Side-chain substitutions in a minibinder against a BON domain protein

The target, a BON domain-containing protein from a Planctomycetaceae bacterium: MKLPANLQPDARDCLQMIHQMTNAIVHDLNVTVLDDSVILTGRASSWHGKQMATTAARQVFPRYRIDNQLQVVKVR

The starting binder, 87 residues long: SLALQIAIGFHIYAILVLTLKTLFEIAQEQGDEEHEDEADDIAEEVSKADDKLQDAEQEGDEKKMQQVMRDFKKLIKKTVKLAKKVL

Predicted complex (target, then binder):
Amino acid sequence: MKLPANLQPDARDCLQMIHQMTNAIVHDLNVTVLDDSVILTGRASSWHGKQMATTAARQVFPRYRIDNQLQVVKVR
Amino acid sequence: SLALQIAIGFHIYAILVLTLKTLFEIAQEQGDEEHEDEADDIAEEVSKADDKLQDAEQEGDEKKMQQVMRDFKKLIKKTVKLAKKVL
């Protein structure tokens, strides 16, 4: 059985929104949607990039807990 | 009320994030590494405050929410000071 269409489009929308808002400073991004939370994994090159990922995810999932597990690895 | 404080907290978070991103980008465009780094240091503190905000919401913990609001007040002041340096 395939996942409900609204869950699949929302996770894809979230991934696209994060990449758009962070301007490619988030790498190896994966979005996992659970019943009441969204888990973000991957790497961010700065703290503001990690924050923008949370902000983007909240736009797509406004009543979910955003569990941002992005690891900040500063390049500079 | 607790519900109102939580709602305000999420709005403050969103404003801080967008403001700090803008200040980071302006400083970066100017080659101003000192203020670029300061913007990202404040962003780290905002991320930690957001973790507490989400905890306060889930736990219904008014004392934790009051601490979050105090943290955000300090971060707003830091952000305004940075804006004066960058702009």

The site combined a helical face of the target (Trp47, His48, Gln51, Met52, Thr54 and Arg58) with its strand residues Arg65 and Ile66 and its loop residues Ser46, Lys74 and Arg76. The binder's first helix brought mostly hydrophobic side chains to this surface, while its second brought many acidic ones. All structures and binding outcomes here came from computation, not from experiment.

Each design was made from the best design so far and compared with it. Below, residues belong to the binder unless identified as the target's.

Design 1. Val17Ile in the first helix, with Glu33Leu and Glu45Gln in the second, was predicted to improve binding. Ile17 offered one more carbon to the target's Gln51 and Met52. Leu33 gave up a salt bridge to target Arg76 but still lay against it, and position 45 had no lasting contact either way. Tyr13 and Ser47 gained hydrogen bonds to target Gln51, while Ala43 lost one. Better nonpolar packing may have helped, though no substitution could be credited alone. All three were carried forward.

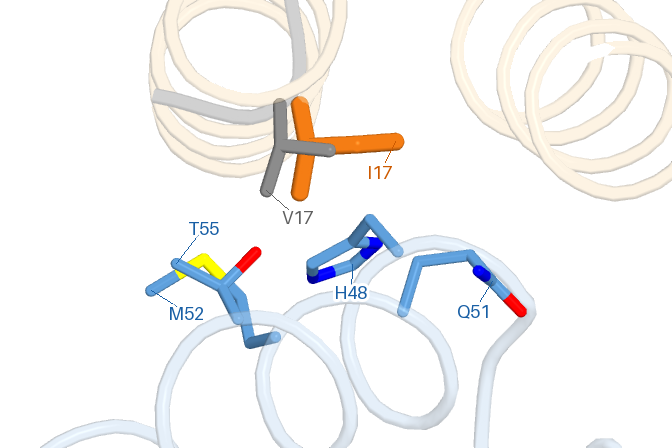
Val17Ile near target His48, Gln51, Met52 and Thr55, with the old side chain gray, the new one orange and target residues blue. Dashes in these pictures mark polar contacts in a single prediction; a bond that most other predictions lack is treated as absent in the text.

Design 2. With Phe10Trp, Lys21Glu and Phe24Leu, all in the first helix, predicted affinity fell sharply. Trp10 and Leu24 kept their respective target partners, Arg58 and His48. Lysine's long chain had rested against the target's His48 and Met52, which the shorter Glu21 hardly reached. Hydrogen bonds from Asp40 to target His48 and from Gln54 to target Arg58 also disappeared. Thinner coverage of the helical face was a plausible cause.

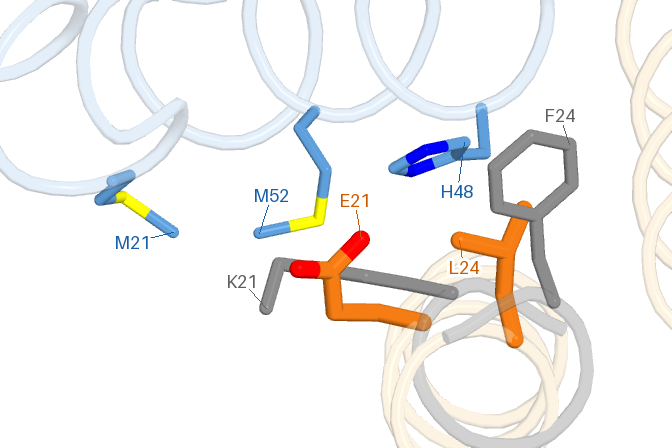
Lys21Glu and Phe24Leu with target Met21, His48 and Met52.

Design 3. The combination of Phe24Gln, Asp37Tyr and Ser47Asn was expected to be a much weaker binder. The complex could not be modelled reliably, so the new contacts were unknown. The substitutions removed an aromatic ring from target His48, took an acid away from target Arg76, and enlarged a small residue beside target Trp47 and Gln51. Any of these could have mattered.

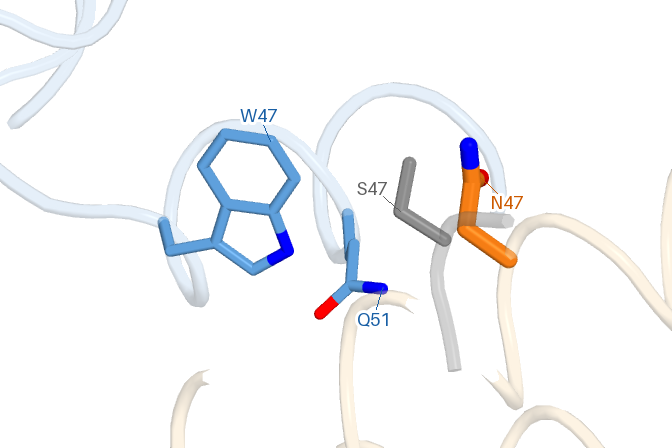
Ser47Asn beside target Trp47 and Gln51.

Design 4. Asp37Pro and Ala43Asn, both in the second helix, were predicted to diminish binding. Pro37 lost the salt bridge to target Arg76, and proline also tends to distort helices. Asn43 made a backbone hydrogen bond to target Gln51 but no longer touched target His48. Leu33 and Asp40 lost contacts too, suggesting a disturbance along the helix that a new bridge from Glu36 to target Lys74 did not offset.

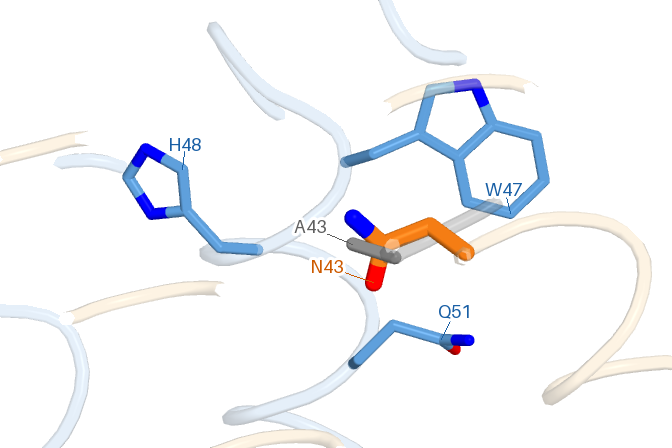
Ala43Asn with target Trp47, His48 and Gln51.

Design 5. Carrying Asp50Trp and Gln54Trp in the second helix, this design was predicted to bind far more weakly. Trp50 lay against the target's Thr54 and Arg58, but could not replace aspartate's salt bridge to that arginine. Trp54 touched target Arg65 while losing glutamine's hydrogen bonds to target Arg58 and the target's Ile66 backbone. Asp55 lost its bridge to target Arg65 as well. Bulk appeared to be a poor substitute for polar pairing here.

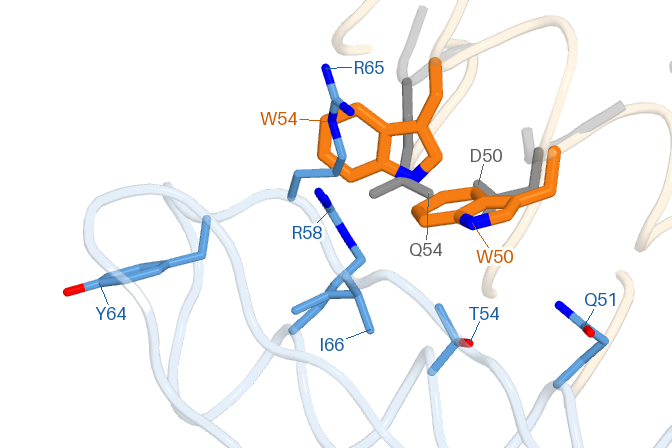
Gln54Trp and Asp50Trp among target Gln51, Thr54, Arg58, Tyr64, Arg65 and Ile66.

Design 6. Predicted affinity fell with Phe24Trp, Asp51Glu and Gln58Ile. Trp24 still met target His48. In the second helix, position 51 lost a marginal contact with target Arg65, and Ile58 exchanged a hydrogen bond to that arginine for nonpolar contact. These modest differences did not clearly explain the outcome.

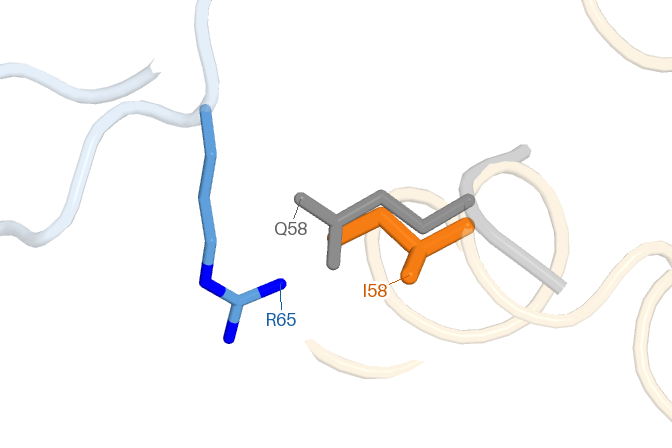
Gln58Ile next to target Arg65.

Design 7. Phe10Tyr, Ile17Val and Ser47Asp were together predicted to impair binding. Tyr10 stayed against target Arg58, but the smaller Val17 no longer reached target Met52. Asp47 formed a salt bridge with target Lys50 at the expense of serine's contacts with target Gln51, and Tyr13 lost its hydrogen bonds to the same glutamine. The new charge pair apparently did not compensate for a poorer fit.

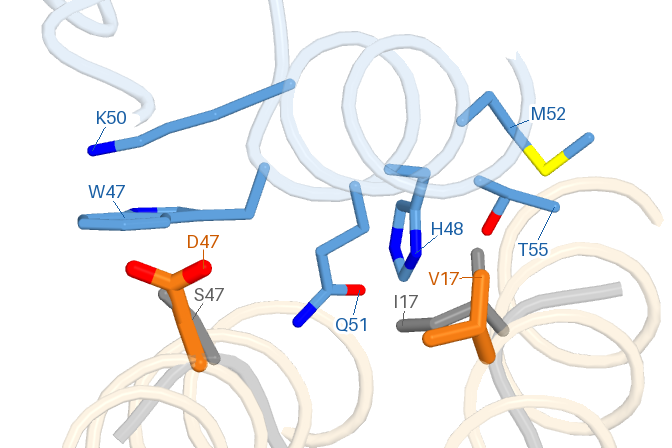
Ile17Val and Ser47Asp with target Trp47, His48, Lys50, Gln51 and Met52.

Design 8. Ile17Val, His35Ala and Ser47Asp gave a design expected to be a weaker binder. Position 35, in the second helix, made no regular target contact before or after. Val17 again lost target Met52, and Asp47 again paired with target Lys50. This time Asp40 lost its hydrogen bonds to the backbone of target Trp47 and His48. Two similar outcomes pointed to the shared substitutions without separating them.

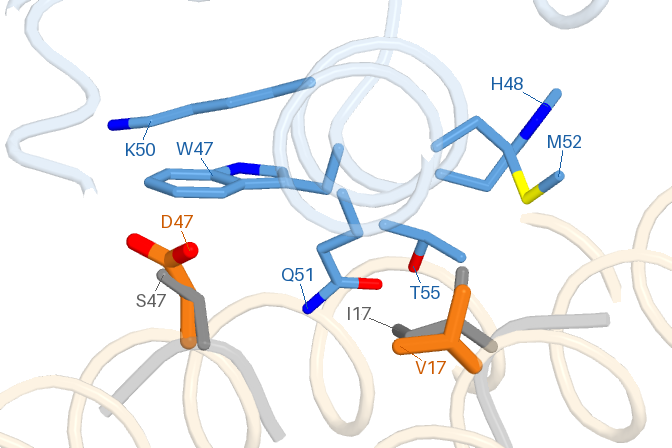
Ser47Asp and Ile17Val along target Trp47, His48, Lys50, Gln51 and Met52.

Design 9. A large drop in predicted affinity followed Asp37Ser, Asp40Glu and Glu44Leu in the second helix. Ser37 lost the bridge to target Arg76. Asp40 had hydrogen-bonded to the target's His48 side chain and its Trp47 and His48 backbone, and paired with its Lys74; Glu40 merely touched the tryptophan. Leu44 left that ring and only grazed target Gln51. Losing so many polar contacts together probably outweighed the few gains elsewhere.

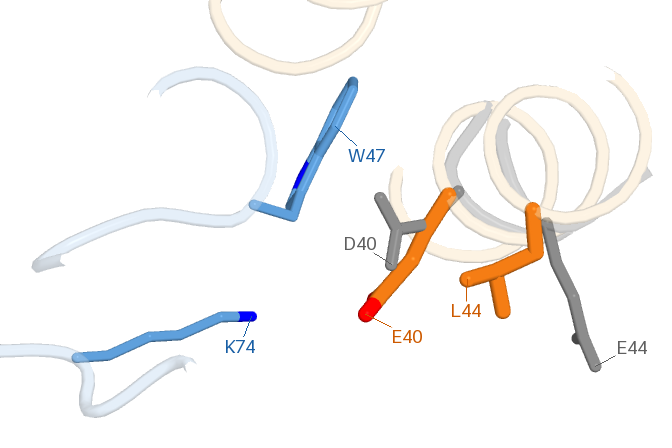
Asp40Glu and Glu44Leu near target Trp47 and Lys74, with the old binder superimposed on the new pose.

Design 10. Asp37Trp with Asp55Glu was predicted to diminish binding greatly. Trp37 lay against target Arg76 without a salt bridge, and Leu33 lost contact with that arginine. Farther along the second helix, Glu55 kept its charge but lost the bridge to target Arg65, from which Gln54 also parted. Charge pairs at both ends of the interface were gone, which likely contributed.

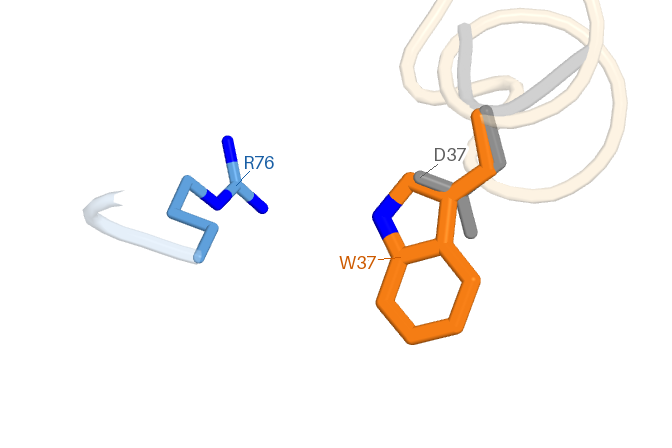
Asp37Trp beside target Arg76.

Design 11. With Tyr13Ala in the first helix and Ser47Ala in the second, the binder was predicted to bind more tightly. Ala13 gave up tyrosine's hydrogen bonds to target Gln51 and its contact with target Thr54. Ala47 also lost a hydrogen bond to that glutamine, yet still nestled against it and target Trp47. Ile17 now reached target His48, and Asp50 reached target Gln51. Smaller side chains may have let the helices settle closer, and alanine favors helix formation. Both substitutions were carried forward, their separate effects unknown.

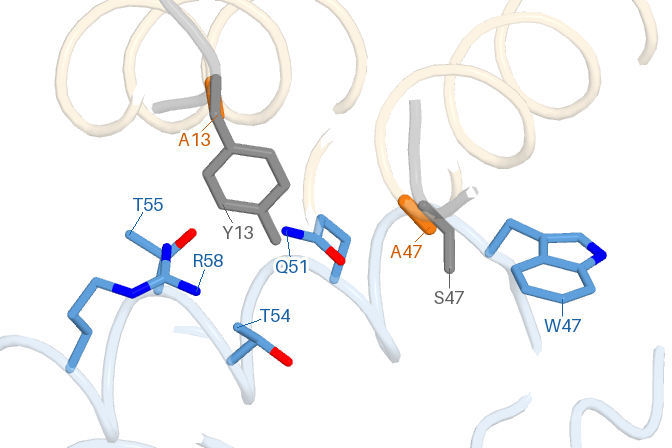
Ser47Ala and Tyr13Ala with target Trp47, Gln51, Thr54, Thr55 and Arg58.

Design 12. Phe10Arg, Glu44Ile and Ala47Gly left predicted affinity about the same. Arg10 hydrogen-bonded to the backbone of target Pro62 but put a positive charge beside target Arg58. Ile44 maintained contact with target Trp47, whereas Gly47 lost it and scarcely met target Gln51, to which Asp50 gained a hydrogen bond. Gains and losses may have cancelled, and nothing was kept.

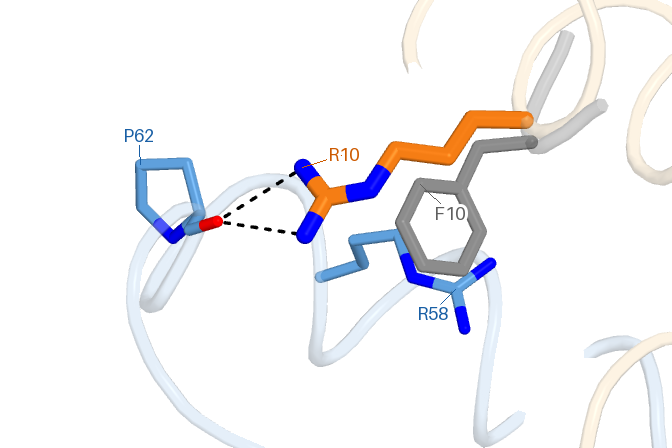
Phe10Arg near target Arg58 and Pro62.

Design 13. Asp40Ser and Gln58Val were predicted to make little difference to binding. Ser40 retained only a hydrogen bond to target Lys74, Val58 lost target Arg65, and Ile17 slipped off target Met52. The contacts did not explain this tolerance, but it suggested that neither the Asp40 network nor the Gln58 hydrogen bond was essential. Neither substitution was adopted.

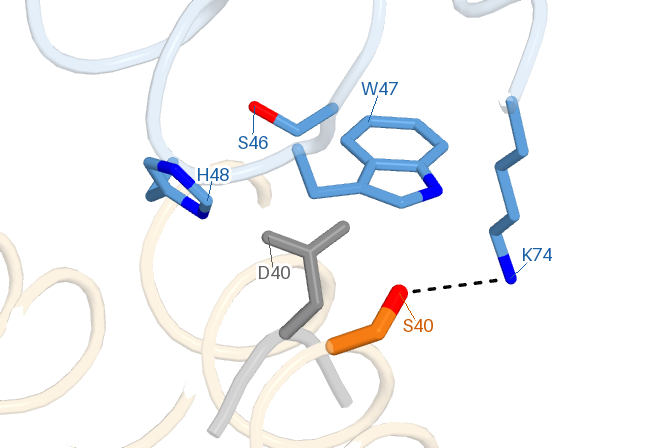
Asp40Ser with target Ser46, Trp47, His48 and Lys74.

Design 14. Predicted binding held steady with His11Glu, Glu44Lys and Ala49Val. Position 11 in the first helix and position 49 in the second stayed clear of the target. Lys44 touched target Trp47 as glutamate had, so this contact seemed to rely on the side chain's carbons more than its charge. The best design so far stood.

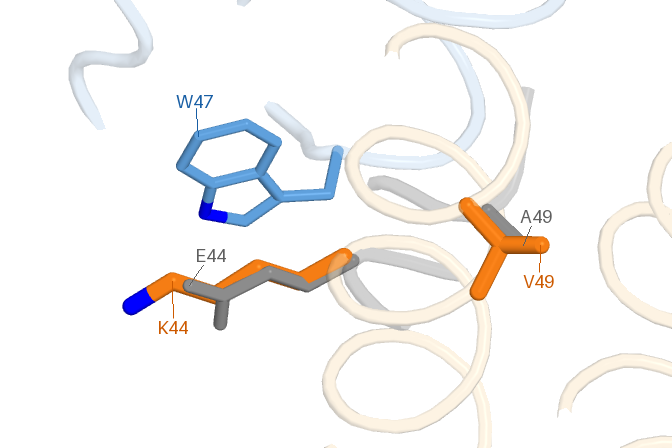
Glu44Lys and Ala49Val with target Trp47.

Design 15. Glu44Leu, Ala47Gln and Gln54His were predicted to impair binding severely. Leu44 remained against target Trp47, but the longer Gln47 met target Lys50 instead of the Trp47 and Gln51 that alanine had touched. His54 hydrogen-bonded to target Arg58 and abandoned the target's strand, including the Ile66 backbone. Positions 47 and 54 were therefore the likelier causes.

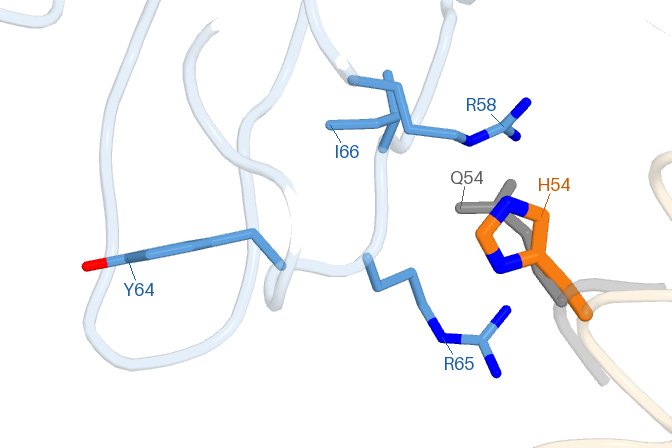
Gln54His with target Arg58, Tyr64, Arg65 and Ile66.

Design 16. The design with Ile17His and Asp40Leu was expected to be a far weaker binder. No trustworthy arrangement of the complex emerged. Histidine put a polar ring where isoleucine had fitted against the target's His48, Gln51 and Met52, and leucine's side chain could make none of Asp40's hydrogen bonds. Either mismatch might have been responsible.

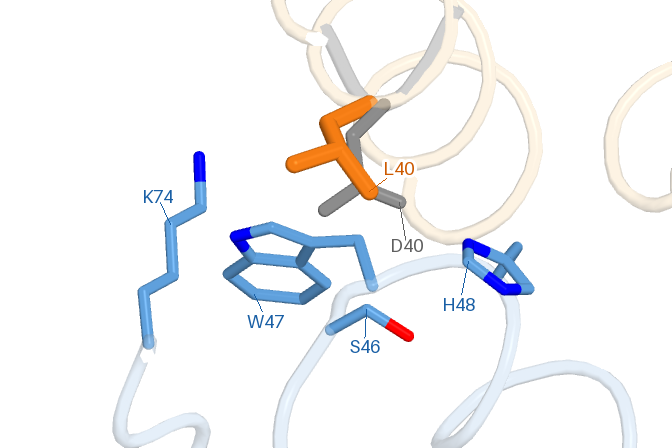
Asp40Leu near target Ser46, Trp47, His48 and Lys74, with the variant superimposed on the earlier design's pose.

Design 17. Predicted affinity fell steeply with Asp37Tyr, Lys48Gln and Gln54Arg, all in the second helix. Tyr37 touched target Arg76 without pairing charges, and position 48 remained out of contact. Arg54 lost the hydrogen bond to the backbone of target Ile66 and brought positive charge to an arginine-rich patch, which may have repelled it. Leu33 lost target Arg76, and Asp55 lost its bridge to target Arg65.

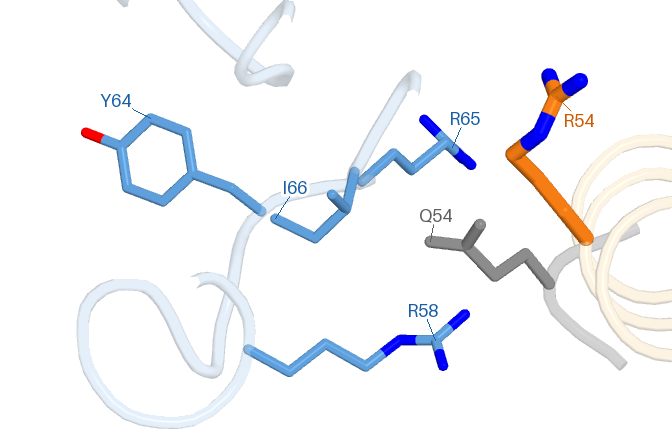
Gln54Arg with target Arg58, Tyr64, Arg65 and Ile66.

Design 18. Ile17Val and Asp40Glu produced essentially no change in predicted affinity and were not kept. Val17 preserved all three of isoleucine's target partners. Glu40 retained the hydrogen bonds to target Trp47 and His48, touching target Lys74 without a salt bridge, while Ala47 lost target Gln51. In hindsight, Ser47Asp became the stronger suspect in designs 7 and 8, and Glu40 alone seemed unlikely to explain design 9, although the surrounding sequence differed.

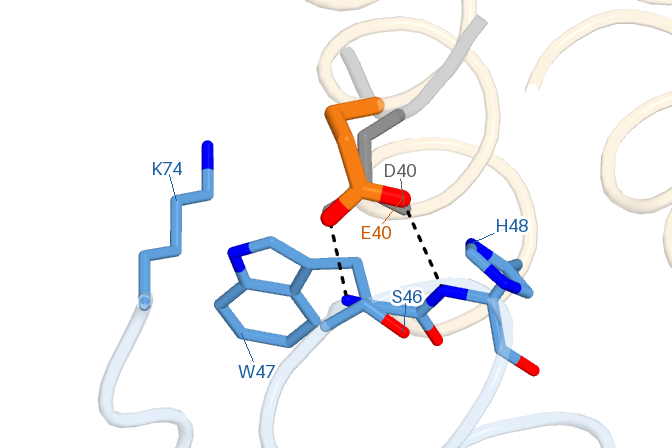
Asp40Glu with target Ser46, Trp47, His48 and Lys74.

The overall best was design 11, which differed from the start by Tyr13Ala, Val17Ile, Glu33Leu, Glu45Gln and Ser47Ala. It was predicted to bind much more tightly than the starting binder, and its interface was modelled with confidence.

Its sequence: SLALQIAIGFHIAAILILTLKTLFEIAQEQGDLEHEDEADDIAEQVAKADDKLQDAEQEGDEKKMQQVMRDFKKLIKKTVKLAKKVL

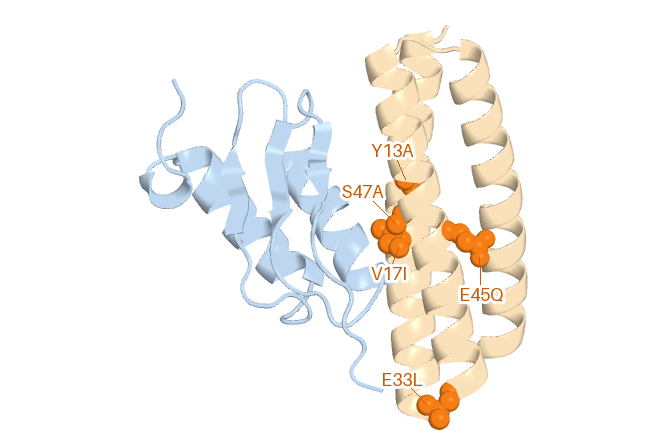
The whole final complex, with the target pale blue, the binder pale orange and side chains that differ from the start as orange spheres.

On the target's helical face, the predictions favored close, largely nonpolar contact: isoleucine or valine at binder position 17, Lys21 across target His48 and Met52, and Phe24 against target His48. They also favored alanine at 13 together with a small residue at 47, beside target Trp47 and Gln51. Every design with Asn, Asp or Gln at 47 fared worse.

Around that face, the predictions favored polar partners: Asp37 for target Arg76, Asp50 for target Arg58, Asp55 for target Arg65, and Gln54 for the backbone of target Ile66. Every replacement at 37 or 54 came in a design with lower predicted affinity, though always alongside other substitutions. Position 40 tolerated Asp, Glu or Ser, all able to hydrogen-bond, and position 44 accepted Glu, Ile or Lys. The main things to avoid were enlarging position 47, stripping hydrogen-bonding ability from position 40, and trading the acids or Gln54 for bulky rings.